Side-chain replacements in an antibody Fv against a SpoIIAA-like protein

The surface this antibody covers on its target, a SpoIIAA-like protein from Cytophagales, consists of a helix, a short stretch of strand and neighbouring loops. It mixes hydrophobic side chains with polar ones. Every structure and every effect on binding described here comes from computation rather than experiment.

Target: MKKEFKRPNGKEIYVTITFEKANDLVYVDWNGFLTVDQVKAGSEELLKIIKEVKCNKVLVDNRKVSGPWQAANEWYQTDWNPRAAKEGLSDMAVIMSDNIFTQLSLQGFTKATKGAYTVAIFNSEPDARKWLKEQVAVAK

Starting antibody: VH: QVQLQQSGAELVKPGASVKLSCKASGYDIEDLNIQWVKQRPGQGLEWIGEILHQLRYTNYNQKFKGKATLTVDTSSSTAYMQLSSLTSEDSAVYYCANRDDFITYWGQGTTLTVSS VL: DVVMTQTPLSLPVSLGDQASISCRSSQSLVDGDGINYLHWYLQKPGQSPKLLIYKASNRASGVPDRFSGSGSGTDFTLKISRVEAEDLGVYFCSQLFQLPITFGGGTKLEIK

Predicted complex (target, then binder):
């Protein structure tokens, strides 16, 4: 399953979400400058897919991301993270952006996510995928 | 306010290693994004790398991979940079600094002289 | 890597002169929020660099209003309206838009 979500202009995709059944993970490919509203909207679509496919592992690709979405982190902490953990999300690997502001937003995200599920940060896609494969599912 | 106090000048021989320190006060080092910058006379400023200790994440300028190793000791509130296999090209002033969206505070610098 | 090119490399002035320093980046430093992630630092002799201007045009705390930054995208300018003795030193532009962090080669402001 692969779903693409477009910016308001109807032309540019800001996030693609793919269930990789063979790898037992959901791959989230974010693209471009992200606003708080886009981060929230894309995360709601991710949660729908997690519920549908019942997958506990997420790979987030930030390599093509820019922008200061840090203001979404309170919402992640108080709303999205508890819901995602209830649906069985246990492990998230994030491939880091070279964009300074996206790194700051991610730093706030990991702090906001403590206690909900495990987040680990990587410089490369192979390392992120290897780490996810090694994670043992925790009983719900 | 953050204050970064760096270790004193070092005179070392080629082929050795050195470990430079950067002690943070005013903030918990766990919450800092420590940057390391090299300045050779006449060559300007080069970013070596950073340690985002909260994330357990270290990132290096490709030019310094294998040369520099960055660590943090939270109990002493101190960041470290080890430089290995020293050559005359490593003679420089080394700064630690903290950043958010820009570099806000710089340490006073540590002069490293590599001489036979 | 984003290449930062500063000109001139040396800028001799008389006290009271206006000074102008150029910084160009190899790629745009403006993002979808309209913010330019270009910063200026002053390094006085024997000192570490100190933040002067952030995000192209904002003066850091305690920086006199004779300093101004302008520009957008790839072309940026630092101006000093009336140079004082305390302004002498080396000026660096830097981009903190993406890693690796890169700096211009510096401009030495000195008395002619």
């Amino acid at each position: 399953m692969k779903k693409e979500f477009k910016r308001p202009n109807g032309k540019e995709i800001y996030v693609t979400i793919t269930f990789e059944k063979a790898n037992d993970l959901v791959y989230v490919d974010w693209n471009g400058f992200l606003t708080v509203d886009q981060v929230k909207a894309g995360s709601e679509e991710l949660l729908k897919i997690i519920k549908e496919v019942k997958c506990n592992k997420v790979l987030v690709d930030n390599r093509k991301v820019s922008g200061p979405w840090q203001a979404a982190n309170e919402w992640y902490q108080t709303d999205w993270n508890p819901r995602a953990a209830k649906e069985g999300l246990s492990d998230m690997a994030v491939i880091m952006s070279d964009n300074i502001f996206t790194q700051l937003s991610l730093q706030g995200f990991t702090k906001a996510t403590k206690g909900a599920y495990t987040v680990a940060i990587f410089n490369s896609e192979p390392d992120a995928r290897k780490w996810l494969k090694e994670q043992v599912a925790v009983a719900k | 306010q953050v204050q970064l106090q760096q270790s004193g000048a070092e005179l070392v021989k080629p082929g050795a290693s050195v470990k430079l320190s950067c002690k943070a006060s005013g903030y918990d080092i766990e919450d800092l994004n420590i940057q390391w910058v090299k300045q050779r006379p006449g060559q300007g400023l080069e970013w070596i790398g950073e340690i985002l200790h909260q994330l357990r994440y270290t990132n290096y300028n490709q030019k310094f991979k294998g040369k520099a190793t960055l660590t943090v000791d939270t109990s002493s509130s101190t960041a470290y940079m080890q430089l290995s296999s020293l050559t005359s090209e490593d003679s420089a002033v080394y700064y630690c600094a903290n950043r958010d969206d820009f570099i806000t505070y710089w340490g006073q610098g540590t002069t490293l002289t590599v001489s036979s | 890597d984003v290449v930062m090119t500063q000109t001139p490399l040396s800028l001799p002035v008389s006290l009271g002169d206006q000074a102008s320093i150029s910084c160009r980046s190899s790629q745009s430093l403006v993002d979808g929020d309209g913010i330019n992630y270009l910063h200026w630092y002053l390094q006085k002799p024997g000192q570490s660099p100190k933040l002067l201007i952030y995000k192209a045009s904002n003066r850091a705390s305690g920086v006199p209003d004779r300093f101004s930054g302008s520009g957008s995208g790839t072309d940026f300018t630092l101006k000093i309206s009336r140079v004082e003795a305390e302004d002498l030193g080396v000026y660096f532009c830097s981009q903190l838009f993406q890693l690796p962090i890169t700096f211009g080669g510096g401009t030495k402001l000195e008395i002619k």

Numbering runs sequentially along each chain. Antibody residues are marked heavy or light, and each variant is made from the incumbent, the best design so far.

1. How does light K55I change affinity for the target? Prediction: it probably raises it. Neither lysine nor isoleucine at this CDR-L2 position keeps in touch with the target, so contacts do not explain the gain. This variant becomes the incumbent.

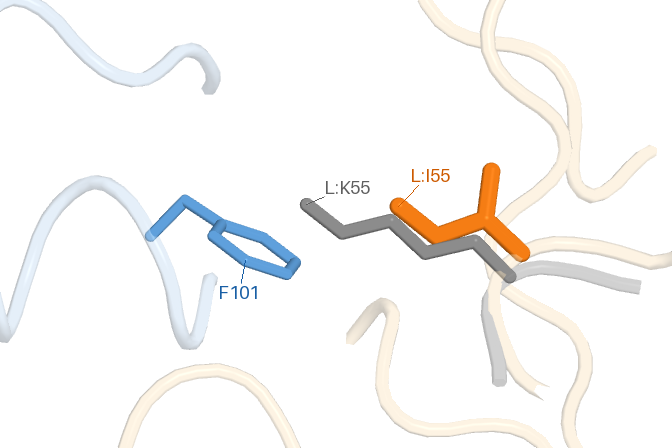
Light K55I is shown with target Phe101, with the old side chain gray, the new one orange and the target blue. Throughout, dashed lines are the polar contacts of just the one model drawn; a bond that most other predictions lack is treated as absent in the text.

2. Is light G32L an upgrade over the incumbent for binding? Prediction: no, it is a large downgrade. Light Gly32 in CDR-L1 only grazes target Phe33, and with leucine the antibody cannot be placed reliably. The loop may need glycine's small size or backbone freedom, and glycine stays.

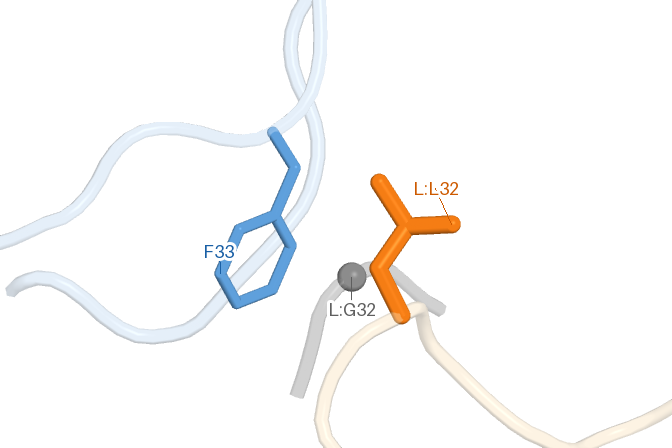
Light G32L is shown with target Phe33.

3. Is light F97Y expected to enhance or reduce affinity? Prediction: neither. This CDR-L3 residue hydrogen-bonds through its backbone to target Asn99 and to the backbone of target Ile100. Tyrosine keeps both bonds, and its hydroxyl seems to add little. The incumbent stands.

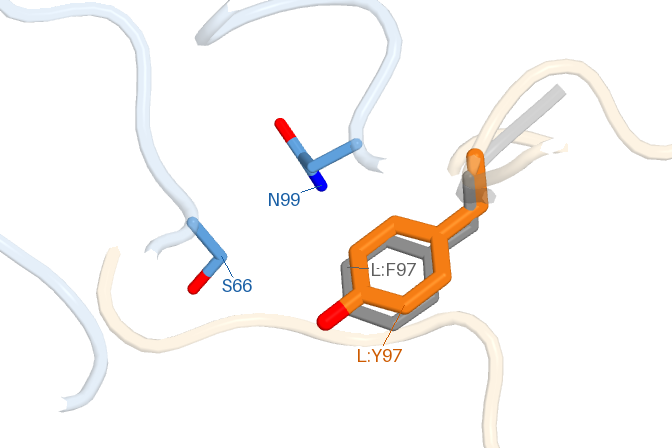
Light F97Y is shown with target Ser66 and Asn99.

4. What does light F97R do to affinity? Prediction: it probably lowers it. The same backbone bonds survive, so they cannot explain the loss. A flexible, charged side chain may suit this site less well than a six-membered aromatic ring. Phenylalanine remains.

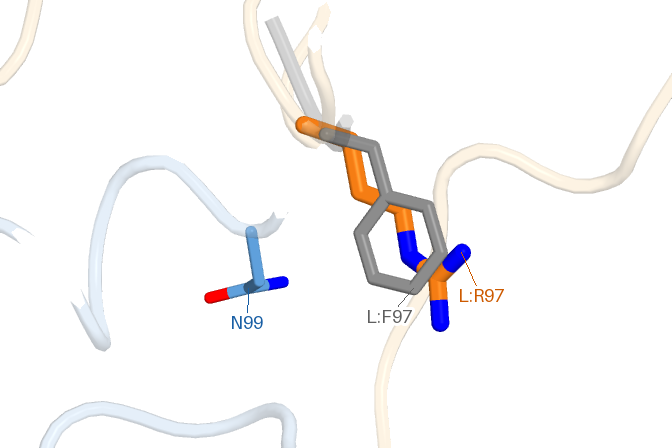
Light F97R is shown with target Asn99.

5. Does light D33E improve on the incumbent's binding? Prediction: no, it is a steep step down. Light Asp33 in CDR-L1 rests against target Phe33, whereas the glutamate variant has no dependable modelled fit. The charge is unchanged, which suggests that the extra length is the difficulty. Aspartate is kept.

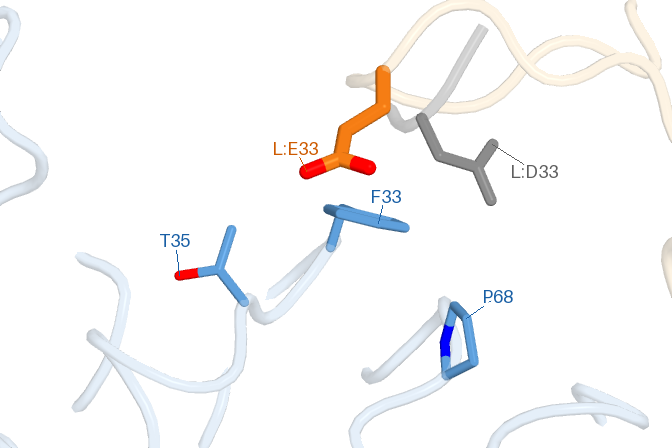
Light D33E is shown with target Phe33, Thr35 and Pro68.

6. Should we expect heavy Y57V to enhance or reduce affinity? Prediction: it reduces it greatly. In CDR-H2, valine still meets target Met96, Ile121 and Asn123, as tyrosine does. Heavy Leu55 even gains contact with target Leu106, and heavy Asn59 a hydrogen bond to target Asn123. The contacts alone do not explain the loss, though a broad ring may cover this patch more fully. Tyrosine stays.

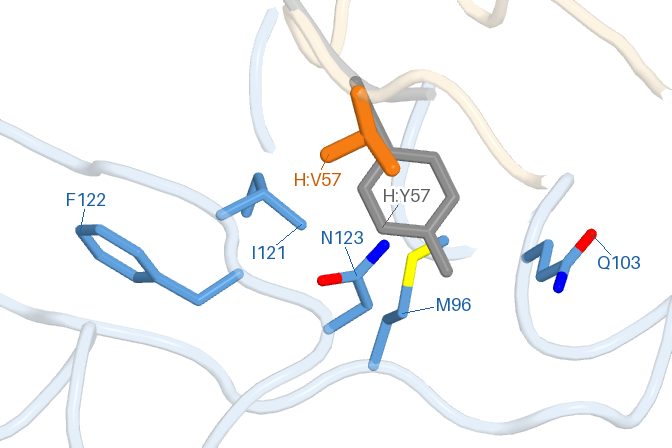
Heavy Y57V is shown with target Met96, Gln103, Ile121, Phe122 and Asn123.

7. How does light Y37F affect affinity? Prediction: it probably lowers it sharply. Light Tyr37 in CDR-L1 lies against target Phe101 on the helix, and with phenylalanine the complex becomes uncertain. Only the hydroxyl is removed, and it has no evident hydrogen bond to the target, so it may support the antibody's own structure. The replacement is dropped.

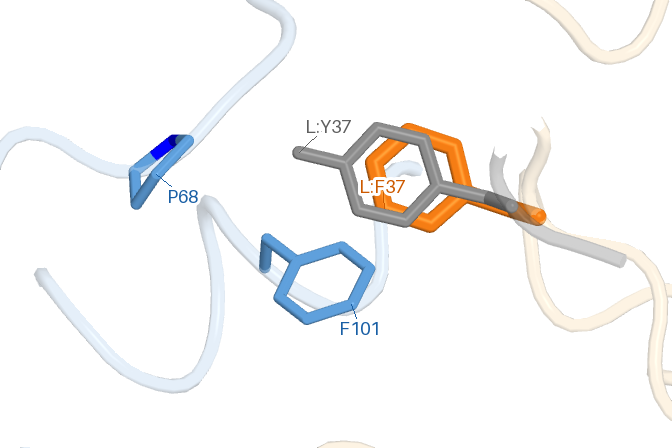
Light Y37F is shown with target Pro68 and Phe101.

8. Is heavy D31E an upgrade for binding? Prediction: no, it is a sideways move. Either acid at this CDR-H1 position forms a salt bridge with target Lys111, whose flexible side chain presumably accommodates both lengths. The incumbent keeps aspartate.

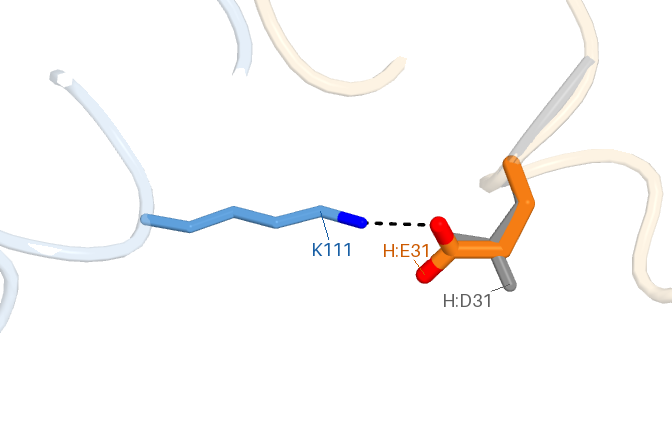
Heavy D31E is shown with target Lys111.

9. Is light I101F likely to be affinity-enhancing or affinity-reducing? Prediction: strongly reducing. Light Ile101 in CDR-L3 nestles against target Ile100, and phenylalanine leaves no trustworthy arrangement. Both side chains are hydrophobic, so the ring's bulk or shape is the likely problem. Isoleucine remains.

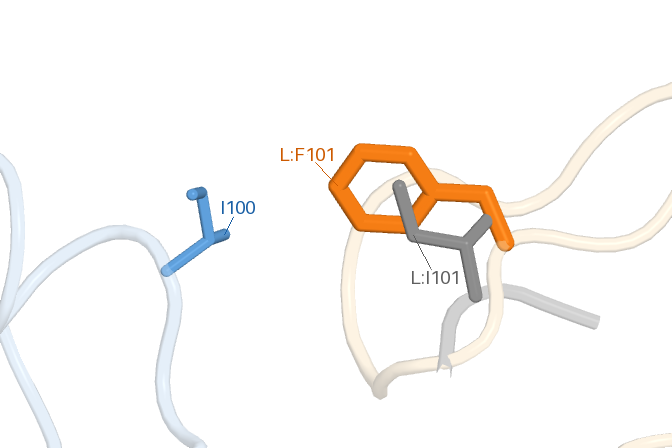
Light I101F is shown with target Ile100.

10. How does affinity respond to light G32E? Prediction: it probably falls a long way. Glycine's glancing contact with target Phe33 gives way to an unresolved binding geometry. An acidic and a hydrophobic replacement now fare alike, strengthening the inference that space or backbone shape matters here. The incumbent holds.

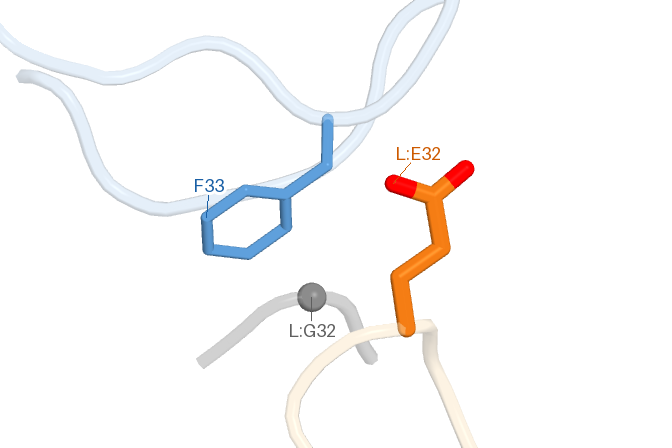
Light G32E is shown with target Phe33.

11. Is heavy L55A a step up in binding? Prediction: no, it is a major downgrade. Heavy Leu55 in CDR-H2 spans target Gln107 and Thr110 on the helix and Ile121 on the strand. Alanine is probably too short to bridge them, and its variant has no convincing placement. Leucine is retained.

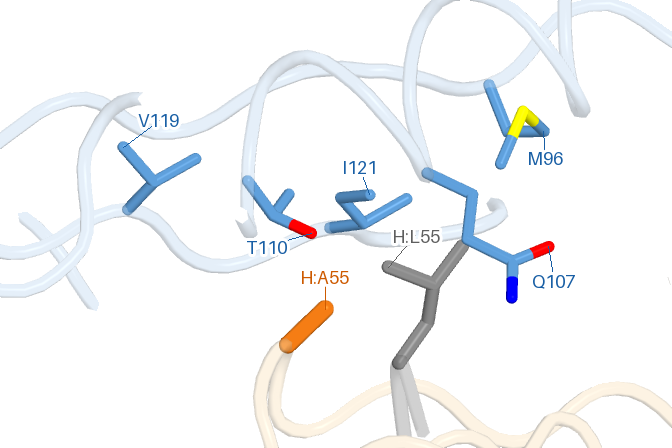
Heavy L55A is shown with target Met96, Gln107, Thr110, Val119 and Ile121.

12. Is light D31F expected to enhance or reduce affinity? Prediction: it enhances it. Light Asp31 in CDR-L1 touches target Phe33 and hydrogen-bonds to target Ser66. Phenylalanine keeps the first contact and gives up the bond. Meanwhile, light Phe97 gains packing against target Ser66, Asn99 and Phe101, and light Leu96 loses contact with target Ile100. A better-packed aromatic cluster plausibly outweighs the losses. This variant, which also carries light K55I, becomes the incumbent.

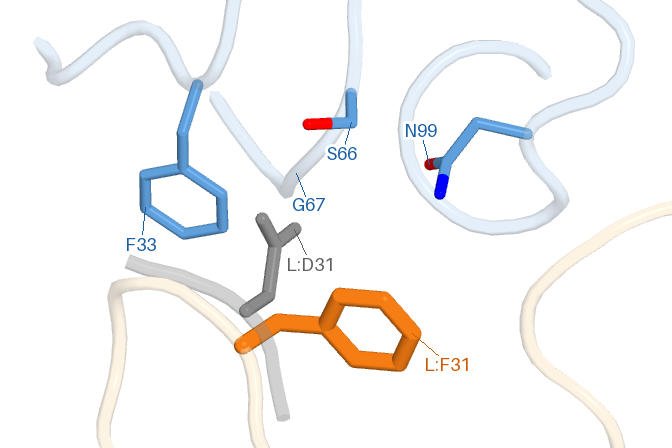
Light D31F is shown with target Phe33, Ser66, Gly67 and Asn99.

13. How does heavy N33Q change affinity? Prediction: it probably lowers it greatly. Heavy Asn33 in CDR-H1 hydrogen-bonds to target Gln107, while the glutamine variant cannot be positioned with confidence. An extra methylene may carry the amide past its partner. Asparagine stays.

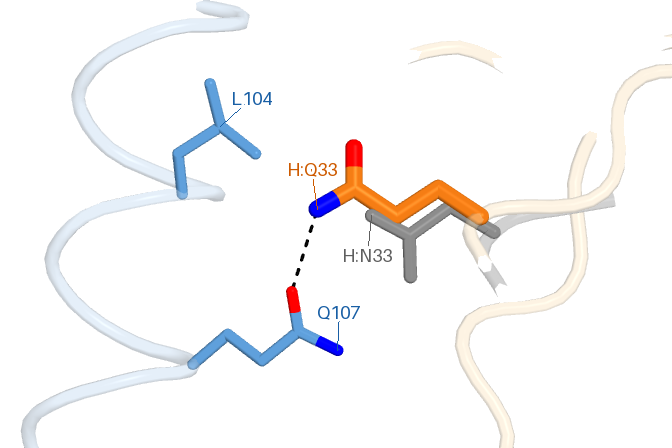
Heavy N33Q is shown with target Leu104 and Gln107.

14. Does light F97H upgrade the incumbent's binding? Prediction: no, it is a severe downgrade. Besides making its backbone bonds, light Phe97 now presses against target Ser66, Gly67, Asn99 and Phe101. With histidine, the whole arrangement is in doubt, perhaps because a smaller, more polar ring cannot sustain that packing. Phenylalanine is kept.

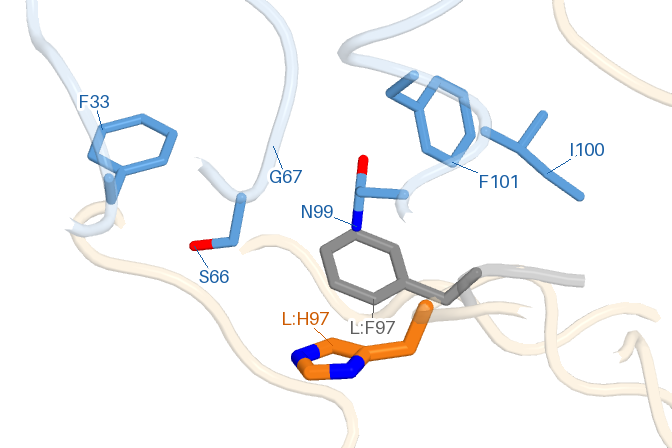
Light F97H is shown with target Phe33, Ser66, Gly67, Asn99, Ile100 and Phe101.

15. Should light L99G enhance affinity or reduce it? Prediction: it reduces it sharply. Light Leu99 in CDR-L3 shares a backbone-to-backbone hydrogen bond with target Asp98 and leans on target Asp98 and Ile100. Glycine yields no reliable complex, possibly because it removes the side chain and loosens the loop. The incumbent is unchanged.

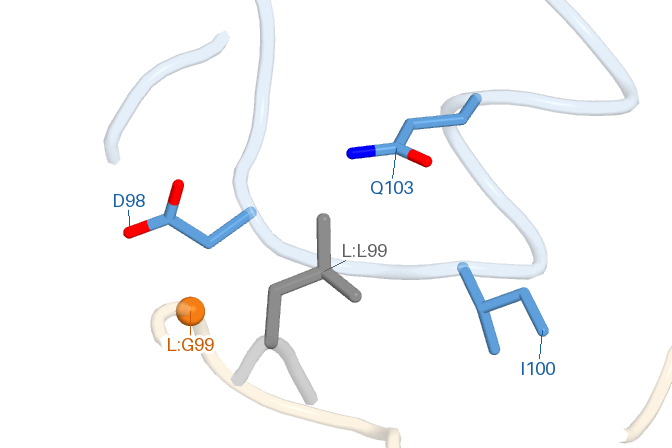
Light L99G is shown with target Asp98, Ile100 and Gln103.

16. What does heavy F102L do to affinity? Prediction: it probably raises it. Neither residue at this CDR-H3 position makes lasting contact with the target. An indirect effect on the loop is possible, but the contacts offer no explanation. The replacement joins the incumbent.

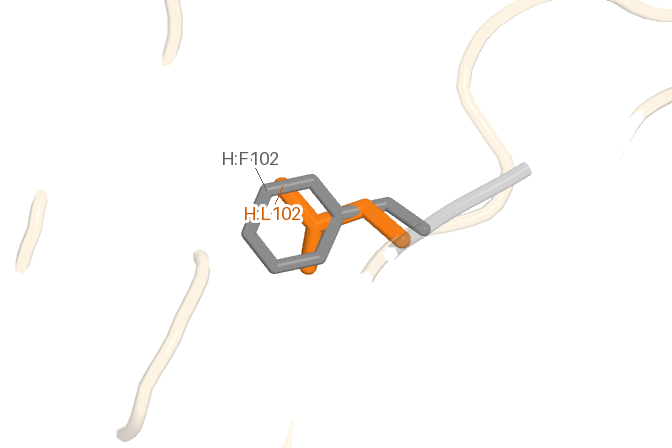
Heavy F102L is shown with no target residue close enough to be drawn.

The best design overall combines light K55I, light D31F and heavy F102L. It is predicted to bind far better than the starting antibody, and its interface is modelled with confidence.

Final antibody: VH: QVQLQQSGAELVKPGASVKLSCKASGYDIEDLNIQWVKQRPGQGLEWIGEILHQLRYTNYNQKFKGKATLTVDTSSSTAYMQLSSLTSEDSAVYYCANRDDLITYWGQGTTLTVSS VL: DVVMTQTPLSLPVSLGDQASISCRSSQSLVFGDGINYLHWYLQKPGQSPKLLIYIASNRASGVPDRFSGSGSGTDFTLKISRVEAEDLGVYFCSQLFQLPITFGGGTKLEIK

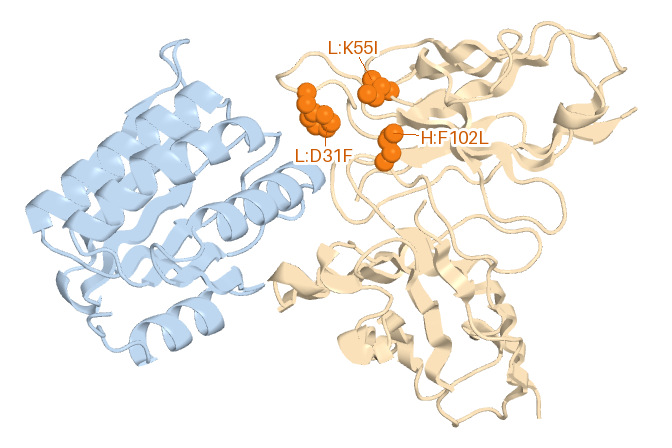
The final complex shows the target in pale blue and the antibody in pale orange, with side chains that differ from the start as orange spheres.

What, then, does this target want from a binder? Around target Asp98 to Phe101, the predictions favor backbone hydrogen bonds from CDR-L3 together with fitted hydrophobic side chains: phenylalanine or tyrosine at light 97, leucine at light 99 and isoleucine at light 101, joined by light Tyr37. Beside target Phe33, they favor an aromatic ring at light 31, followed by light Gly32 and the short light Asp33.

Across the helix and strand, they favor the bulk of heavy Leu55 and Tyr57, the short amide of heavy Asn33 facing target Gln107, and either acid at heavy 31 facing target Lys111. Heavy Arg99 and Asp101 also contact the helix, though no variant tests them. Away from steady contact, light Ile55 and heavy Leu102 are preferred.

The predictions disfavor trimming the large contact residues, lengthening heavy Asn33 or light Asp33, adding bulk at light 32 or 101, removing the hydroxyl of light Tyr37, and putting arginine or histidine at light 97.